A tyrosine on a strand near the C-terminus of the target marks one edge of this site, beside a patch of methionines and other nonpolar side chains. The target is the conjugative transposon protein TcpC from Robinsoniella sp. RHS, or possibly one domain of it, and the design is a 74-residue minibinder. Every structure and outcome here is a model's prediction, untested by experiment.

Target sequence: MEYALKADQPDASTMVTDETSSKEIYSFLETFFKFMATGTTEELRYYTKSEVESLKGIYEFIRLDNVAIYQEKEGYQVFTDVWMQDVSTKAEILMQTSVTLVREQDRYVVSEINYGNGGIK

Starting binder: MSEFVARMRAIHDFLEELERELSGTDTIRKRLRVDGVTIDFTIGLPRDERTERIFERLLRRLRRRLRAIRRRYR

Structure prediction before any mutation:
Amino acid sequence: MEYALKADQPDASTMVTDETSSKEIYSFLETFFKFMATGTTEELRYYTKSEVESLKGIYEFIRLDNVAIYQEKEGYQVFTDVWMQDVSTKAEILMQTSVTLVREQDRYVVSEINYGNGGIK
Amino acid sequence: MSEFVARMRAIHDFLEELERELSGTDTIRKRLRVDGVTIDFTIGLPRDERTERIFERLLRRLRRRLRAIRRRYR
């Protein structure tokens, strides 16, 4: 049973299908969530404008699943399933996540992270 | 602190408390869906009424905490 925290979905016509852009964004998000899991808050701030604290090694990043990228006027909206493992218990946690990216000076920066996605198909 | 991080910390606290309070030789795989989060873990649970009460108490606490986090951020 799935839920949607927000019913809004971007227009399918804005979906990013270009392999180069998709790989760049995917790789950036892997790095970002890896730092969120095990990096320092100071390291994480390089990649984000949002107020995000690191989880400081309580979790390890496993992978991203079901990545869907949509072009917006000045960036991207990305929906993904984020998998992390709790280090002490080995429990695996799935978080359905949406991420807003902006492009600044030839790099990606996370401007917003929300819990839940609009039912990505 | 983002809602994502707040939720992950709440889940971590639940898992650590669960492991600390519940000890046993039997292990079972559990998959929970709590406020839209899927938690997939293995836990040793003695099959007795006291253990089940502790698990349910901790789970209710986690549910309340996740709902509070959701309200705080939207």

The binder's first helix runs from that tyrosine, target Tyr115, across target Met95 and Ile93 toward a loop bearing target Ser88 and Thr89. The binder's second strand pairs with the backbone of target Glu92 and Leu94. All substitutions are in the binder, and each round is built on and compared with the reference, the best design so far.

Round 1 puts valine in place of Asp40, which shares a backbone hydrogen bond with target Glu92 while holding a like charge near it. Predicted affinity is essentially unchanged, and the starting design remains the reference. Valine keeps the backbone bond and meets target Trp83, so the charge repulsion it removes appears to cost little.

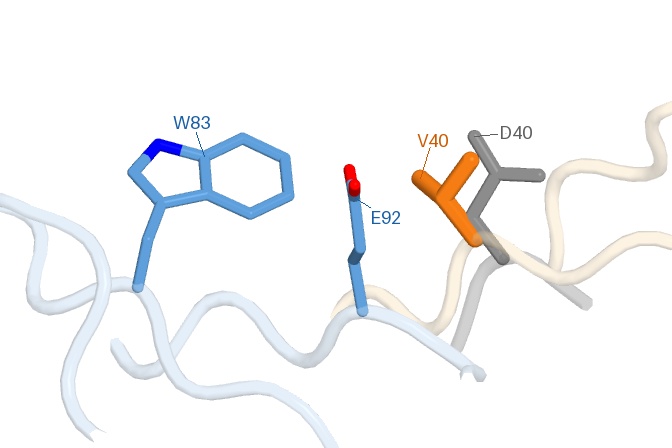
Valine (orange) in place of binder Asp40 (gray), with target Trp83 and Glu92 in blue. In every panel, a dashed line is a polar contact in that particular model; some don't hold up in repeat predictions, and the text doesn't count them.

Round 2 tries valine in place of Thr42, a second-strand residue with no lasting target contact. The variant is predicted to bind about as tightly as the reference and is not kept. Valine does not engage the target either. Binder Phe4 loses target Met84 and binder Arg7 loses target Met95, with no evident consequence.

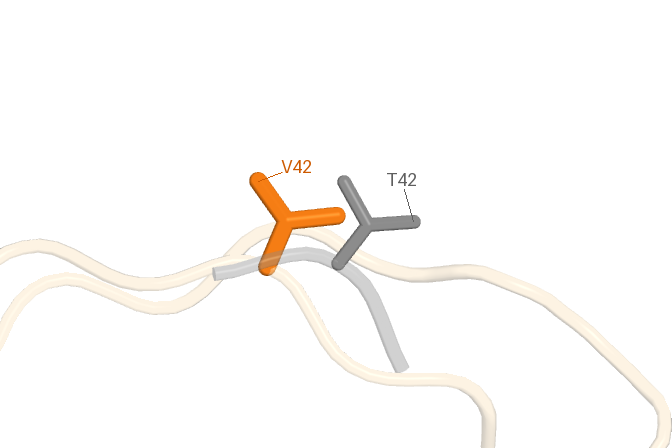
Valine in place of binder Thr42, with the old binder overlaid on the new pose and no target residue near enough to draw.

Round 3 has tryptophan in place of Glu3, which rests against target Tyr115 at the start of the first helix. The substitution is predicted to boost binding, and this design becomes the reference. Tryptophan lies against target Ile113, Asn114 and Tyr115 and hydrogen-bonds to the Ile113 backbone. Its broad ring and NH donor probably suit this strand better than a flexible acid does. Elsewhere, binder Gly36 gains a backbone bond to target Gln96, while binder Glu19 leaves target Thr89.

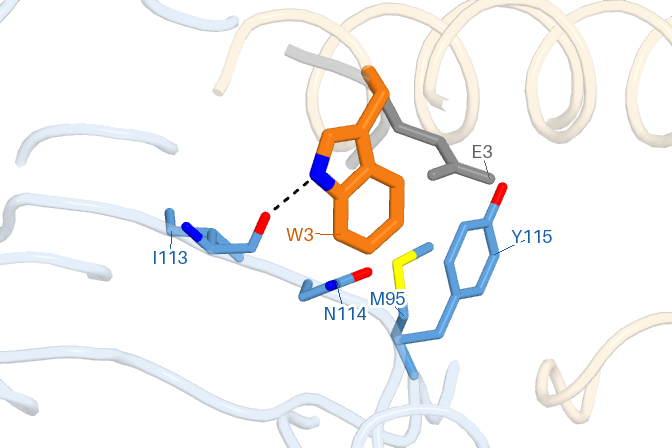
Tryptophan in place of binder Glu3, with target Met95, Ile113, Asn114 and Tyr115.

Round 4 sets glutamine in place of Ile11, a first-helix residue touching target Ile93. Predicted affinity is lower, so isoleucine stays. Glutamine still reaches target Ile93, but binder Met8 no longer does, and the backbone bond from binder Gly36 disappears. A polar amide is likely a poor partner for this hydrocarbon surface.

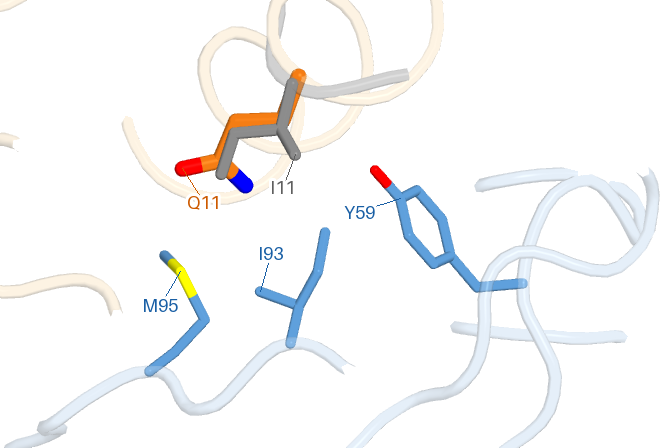
Glutamine in place of binder Ile11, with target Tyr59, Ile93 and Met95.

Round 5 combines glutamine in place of Phe4, arginine in place of Leu15, tyrosine in place of Asp40 and alanine in place of Leu66. On the first helix, Phe4 fills a pocket of target Phe33, Met36, Val82, Met84, Met95, Thr97 and Ile113, and Leu15 covers target Asp86, Thr89 and Ala91. Asp40 pairs with target Glu92, while Leu66, on the second helix, has no target partner. The design is predicted to bind far more weakly and is dropped. Binder Gln4 touches only target Tyr115, and binder Trp3 loses target Ile113 and Asn114. The vacated pocket is a plausible cause, though the substitutions are not separated.

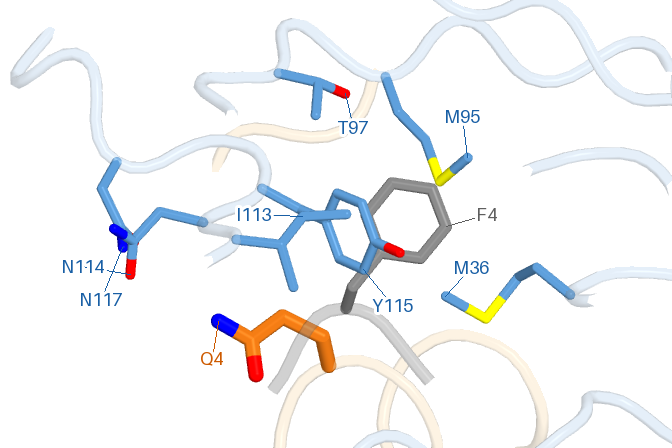
Glutamine in place of binder Phe4, with target residues including Met36, Met95, Ile113 and Tyr115.

Round 6 brings arginine in place of Phe4, proline in place of Arg9, valine in place of Leu15 and alanine in place of Ile39. Phe4 and Leu15 sit as just described, Arg9 forms a salt bridge with target Glu53 and bonds to the backbone of target Ser54, and Ile39 meets target Ile93. Predicted affinity is much lower, and the reference stands. The binder cannot be placed reliably, so no new contacts can be read. A charge at a nonpolar pocket and a proline within a helix are both suspects.

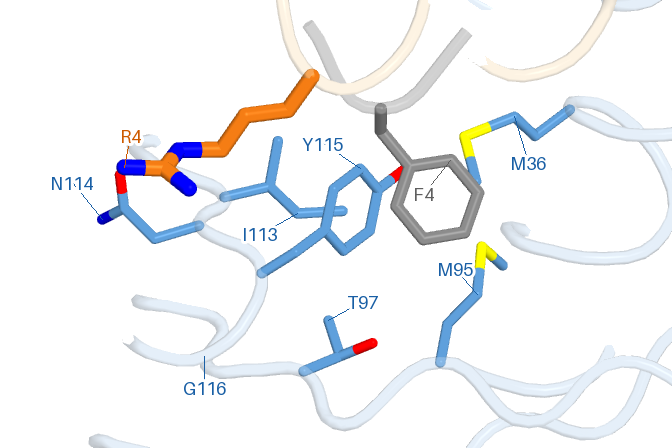
Arginine in place of binder Phe4, with target residues including Met36, Met95, Thr97 and Ile113.

Round 7 carries histidine in place of Phe4, phenylalanine in place of Val5, valine in place of Ile11 and phenylalanine in place of Leu15. Val5 touches target Met36 and Leu55, and the others span the pocket, target Ile93 and target Ala91. Together they are predicted to diminish binding sharply, and none is kept. The binder shifts, its His4 reaching only target Met36, Ile113 and Tyr115 and its Val11 just grazing the target. The reshaped helix face probably no longer seats fully.

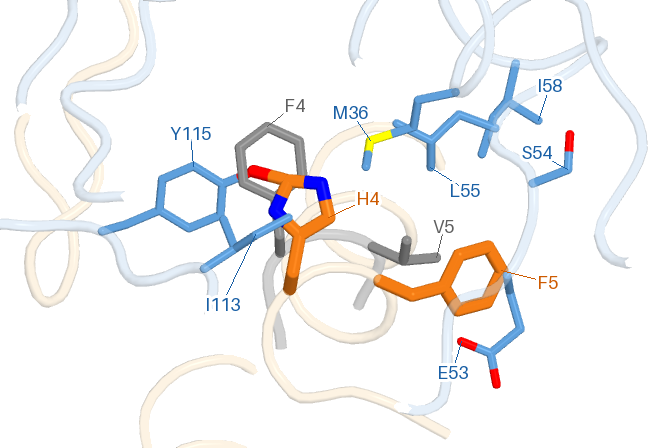
Histidine in place of binder Phe4 and phenylalanine in place of Val5, with target residues including Met36, Glu53, Leu55 and Tyr115.

Round 8 uses phenylalanine in place of Trp3, tyrosine in place of Phe4, glutamine in place of Arg7 and glutamate in place of Tyr73. Trp3 lies along target Ile113 to Tyr115, Phe4 occupies the pocket, Arg7 leans on target Met95 and Tyr115, and Tyr73 has no stable target contact. This variant is predicted to bind more weakly and is set aside. Binder Phe3 disengages. Binder Tyr4 keeps much of the pocket and hydrogen-bonds to target Thr97, but misses target Val82 and Met84. Either aromatic change could contribute.

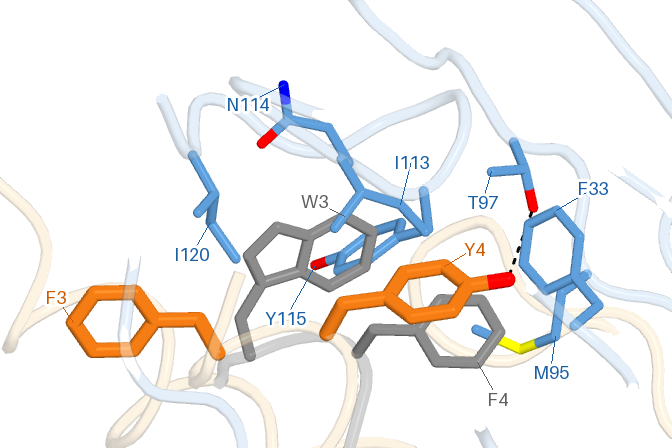
Tyrosine in place of binder Phe4 and phenylalanine in place of Trp3, with target residues including Phe33, Thr97, Ile113 and Tyr115.

Round 9 puts glycine in place of Glu16, a first-helix residue that hydrogen-bonds to target Ser88 near the like charge of target Asp86. Predicted affinity holds level, and the reference is retained. Glycine makes no lasting contact, so the lost bond and the relieved repulsion may offset each other, or both may be minor.

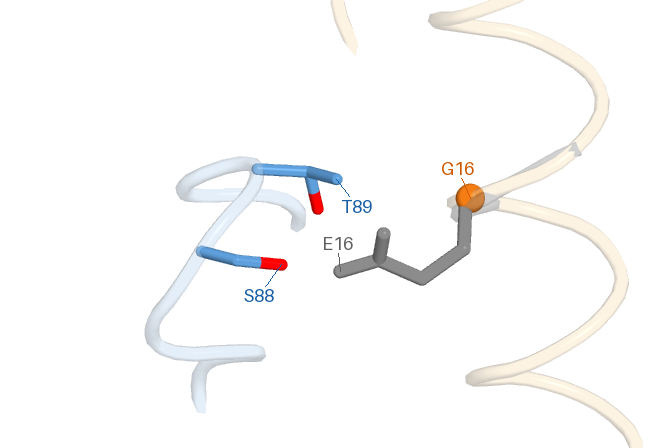
Glycine in place of binder Glu16, with target Ser88 and Thr89.

Round 10 takes alanine in place of Leu66 alone, at a second-helix position with no target partner. It is predicted to diminish binding, and leucine stays. Alanine also stays off the target, yet the interface rearranges: binder Val5, Arg7 and Ile11 lose target Met36, Met95 and Ile93 respectively, while new hydrogen bonds form to target Tyr115. Leucine may support the fold that positions the first helix, and its loss may also have mattered in round 5.

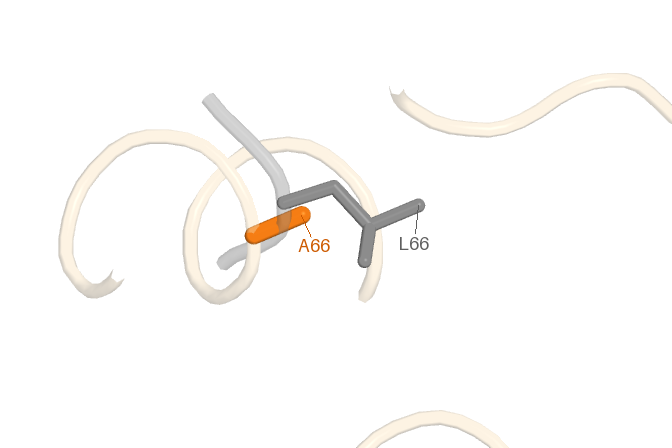
Alanine in place of binder Leu66, with no target residue near enough to draw.

Round 11 joins lysine in place of Arg7, phenylalanine in place of His12, serine in place of Glu16 and phenylalanine in place of Tyr73. His12, midway along the first helix, sits against target Ile58 and Tyr59 and hydrogen-bonds to target Asp86. Arg7 touches target Met95 and Tyr115, Glu16 bonds to target Ser88, and Tyr73 is unengaged. Predicted affinity is far lower, and the design is discarded. No dependable pose emerges to explain this, although phenylalanine could not supply histidine's side-chain hydrogen bond.

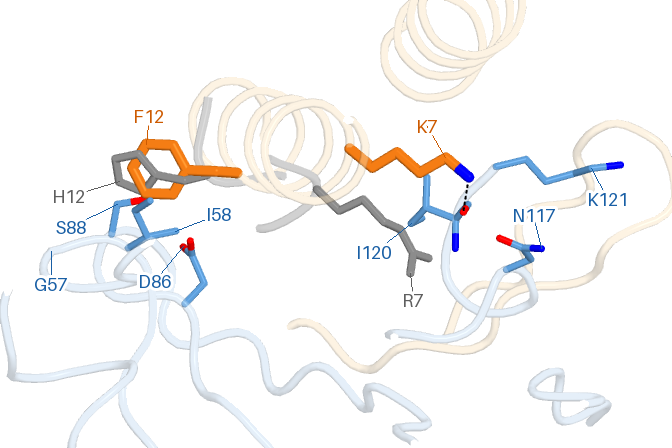
Phenylalanine in place of binder His12 and lysine in place of Arg7, with target residues including Ile58, Asp86 and Ser88.

Round 12 has leucine in place of Ile39, which meets target Ile93 from the second strand. The variant is predicted to bind more weakly, so isoleucine remains. Leucine touches the same residue, and the contacts do not explain the loss. The preference of beta-branched side chains for strands is one possibility.

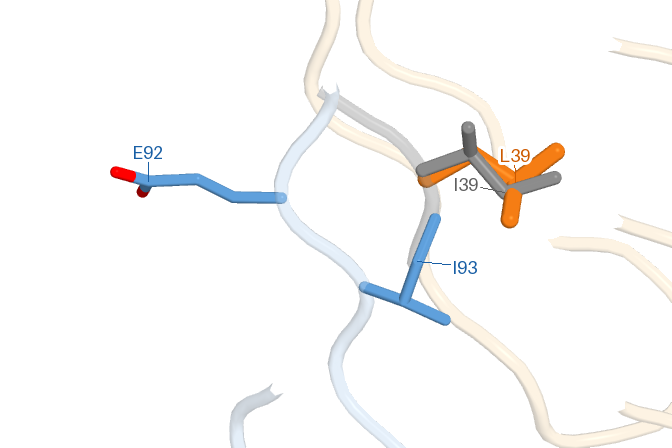
Leucine in place of binder Ile39, with target Glu92 and Ile93.

Round 13 tries valine in place of Phe4, the pocket residue, on its own. Predicted affinity is lower, and phenylalanine is kept. Valine contacts only target Met36 and Tyr115, and binder Trp3 loses both its packing and its hydrogen bond at target Ile113. Nonpolar character alone seems insufficient, as the ring probably both fills the pocket and holds its neighbor in position.

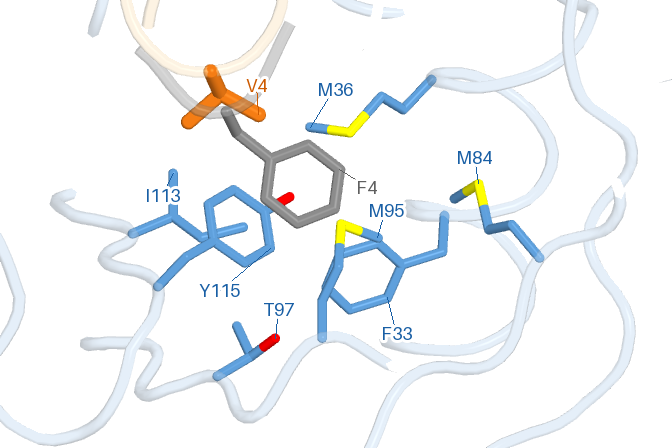
Valine in place of binder Phe4, with target residues including Phe33, Met36, Met84 and Tyr115.

Round 14 groups isoleucine in place of Arg9, phenylalanine in place of Ile28, aspartate in place of Glu49 and leucine in place of Ile54. Only Arg9 engages the target, at Glu53 and Ser54; the others lie in the binder's first strand and second helix. The set is predicted to diminish binding and is not adopted. Binder Ile9 merely brushes target Leu55. The cost could come from poorly compensated polar contacts or from changes within the binder's fold.

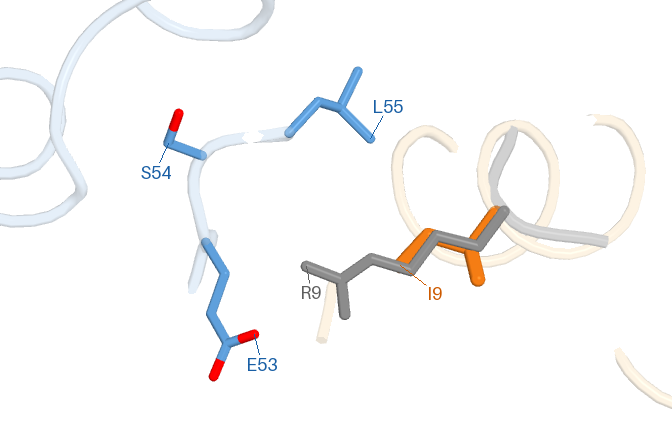
Isoleucine in place of binder Arg9, with target Glu53, Ser54 and Leu55.

Round 15 combines leucine in place of Arg9, leucine in place of Glu16, valine in place of Thr42 and alanine in place of Leu45. Arg9 bonds to target Glu53 and Ser54, and Glu16 to target Ser88, while Thr42 and the loop residue Leu45 have no target partners. Predicted affinity is higher, and all four enter the reference. Binder Leu9 settles against target Leu55, and binder Leu16 skims target Ser88 and Thr89 without a charge to repel target Asp86. Binder Trp3 adds target Met95, and binder Glu19 regains target Thr89. Leucine may fit position 9 better than isoleucine does, but no single substitution can take the credit.

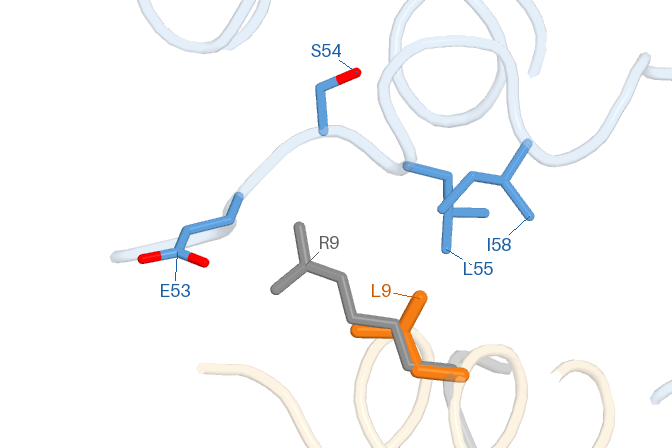
Leucine in place of binder Arg9, with target Glu53, Ser54, Leu55 and Ile58.

Round 16 sets methionine in place of Arg7, which lies across target Met95 and Tyr115. Binding is predicted to be much the same, and arginine stays. Methionine retains only target Met95, suggesting that neither the positive charge nor this contact with target Tyr115 is essential.

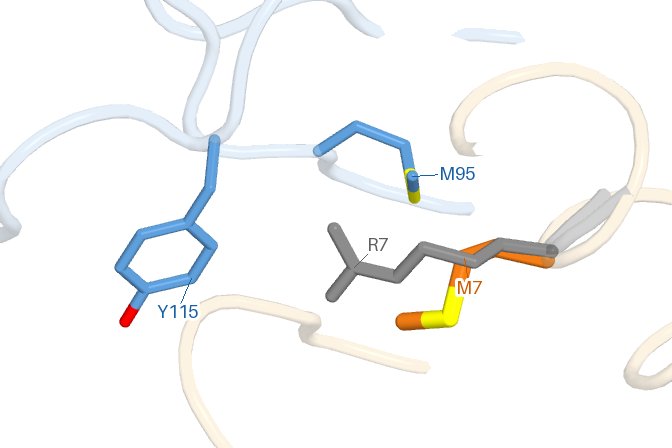
Methionine in place of binder Arg7, with target Met95 and Tyr115.

Round 17 brings arginine in place of Trp3, threonine in place of both Val5 and Leu9, and proline in place of Asp40. Trp3 covers target Met95 and Ile113 to Tyr115, Val5 and Leu9 share target Leu55, and Asp40 pairs with target Glu92. The design is predicted to bind much more weakly and is dropped. The binder moves, its Arg3 and Thr9 find no stable partners, and its Phe4 withdraws from target Phe33, Val82 and Met84. Proline, which lacks a backbone NH, loses the bond to target Glu92. Damage to both helix packing and strand pairing probably adds up.

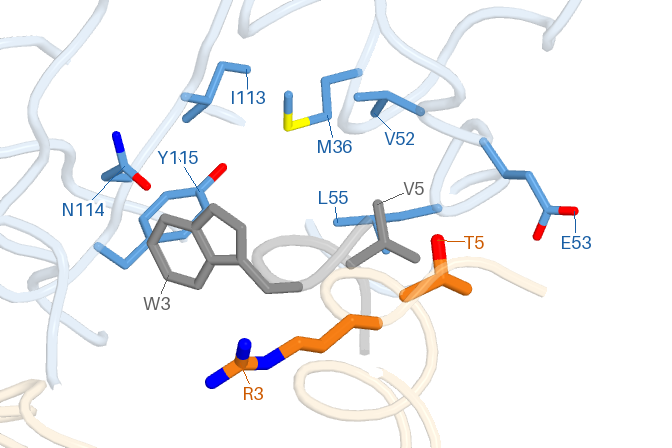
Arginine in place of binder Trp3 and threonine in place of Val5, with target residues including Met36, Leu55, Ile113 and Tyr115.

Round 18 carries leucine in place of Phe4, valine in place of Leu15, tyrosine in place of Phe41 and glutamate in place of Arg70. Phe4 fills the pocket, Leu15 and Phe41 both touch target Ala91, and Arg70 reaches target Tyr115 from the second helix. Predicted affinity is far lower, leaving the reference as it is. In a displaced pose, binder Leu4 meets only target Met36, binder Glu70 disengages, and binder Trp3 loses target Met95 and Ile113. An underfilled pocket would agree with round 13, though the other substitutions may add to the loss.

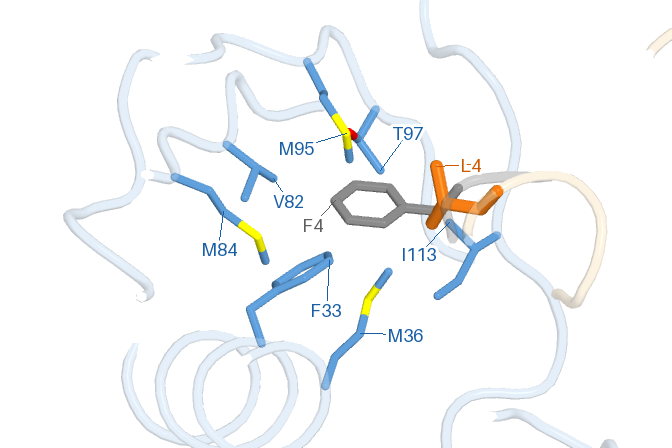
Leucine in place of binder Phe4, with target residues including Phe33, Met36, Val82 and Met84.

Round 19 uses isoleucine in place of Phe4, arginine in place of His12, methionine in place of Arg33 and lysine in place of Arg74. Phe4 occupies the pocket, His12 meets target Ile58, Tyr59 and Asp86, Arg33 has no lasting contact, and Arg74 grazes target Asn114. The combination is predicted to diminish binding greatly and is not kept. Binder Ile4 touches only target Tyr115, and binder Trp3 again loses target Ile113. Binder Arg12 gives up target Tyr59 and gains a salt bridge to target Asp86, which apparently cannot make up for the lost packing.

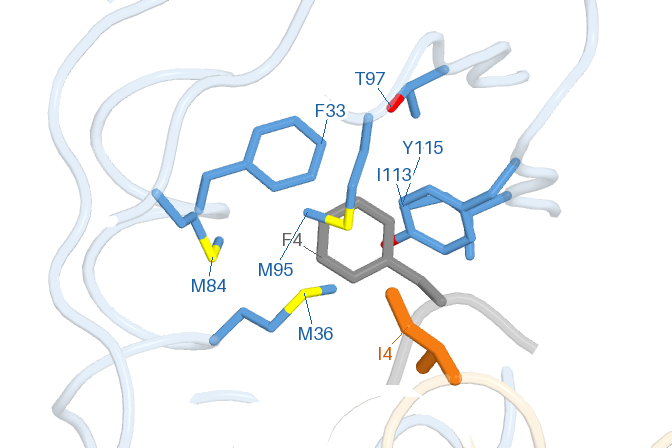
Isoleucine in place of binder Phe4, with target residues including Phe33, Met36, Met95 and Tyr115.

The best design overall is the reference from round 15, with tryptophan in place of Glu3, leucine in place of both Arg9 and Glu16, valine in place of Thr42 and alanine in place of Leu45. It is predicted to bind far more tightly than the starting design, and its interface is modelled with confidence.

Final binder: MSWFVARMLAIHDFLLELERELSGTDTIRKRLRVDGVTIDFVIGAPRDERTERIFERLLRRLRRRLRAIRRRYR

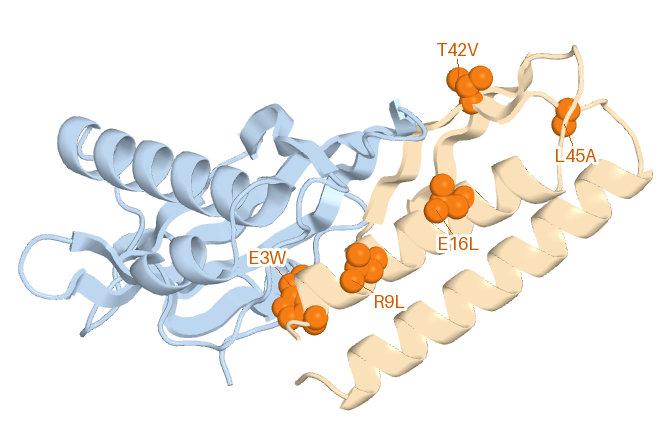
The whole final complex, with the target in pale blue, the binder in pale orange and side chains that differ from the start as orange spheres.

Against this target, the predictions favor two adjacent aromatics at the start of the binder's first helix: Phe4 in the nonpolar pocket, and Trp3 spread along target Ile113 to Tyr115 with a hydrogen bond to the backbone. Further along, the favored binder presents nonpolar Val5, Met8, Leu9, Ile11 and Leu15, with His12 bonding to target Asp86, although only Ile11 among these is tested alone. Its second strand pairs with the target backbone and prefers isoleucine to leucine at position 39. Binder positions 7, 16 and 42 tolerate the single substitutions tried, as does position 40 with its backbone bond intact.

The predictions argue against a smaller side chain at binder position 4, a polar one at 11, and trimming Leu66, even though it makes no steady target contact. On the weaker evidence of combined substitutions, they also disfavor polar or charged residues at the pocket and proline in the binding helix or strand.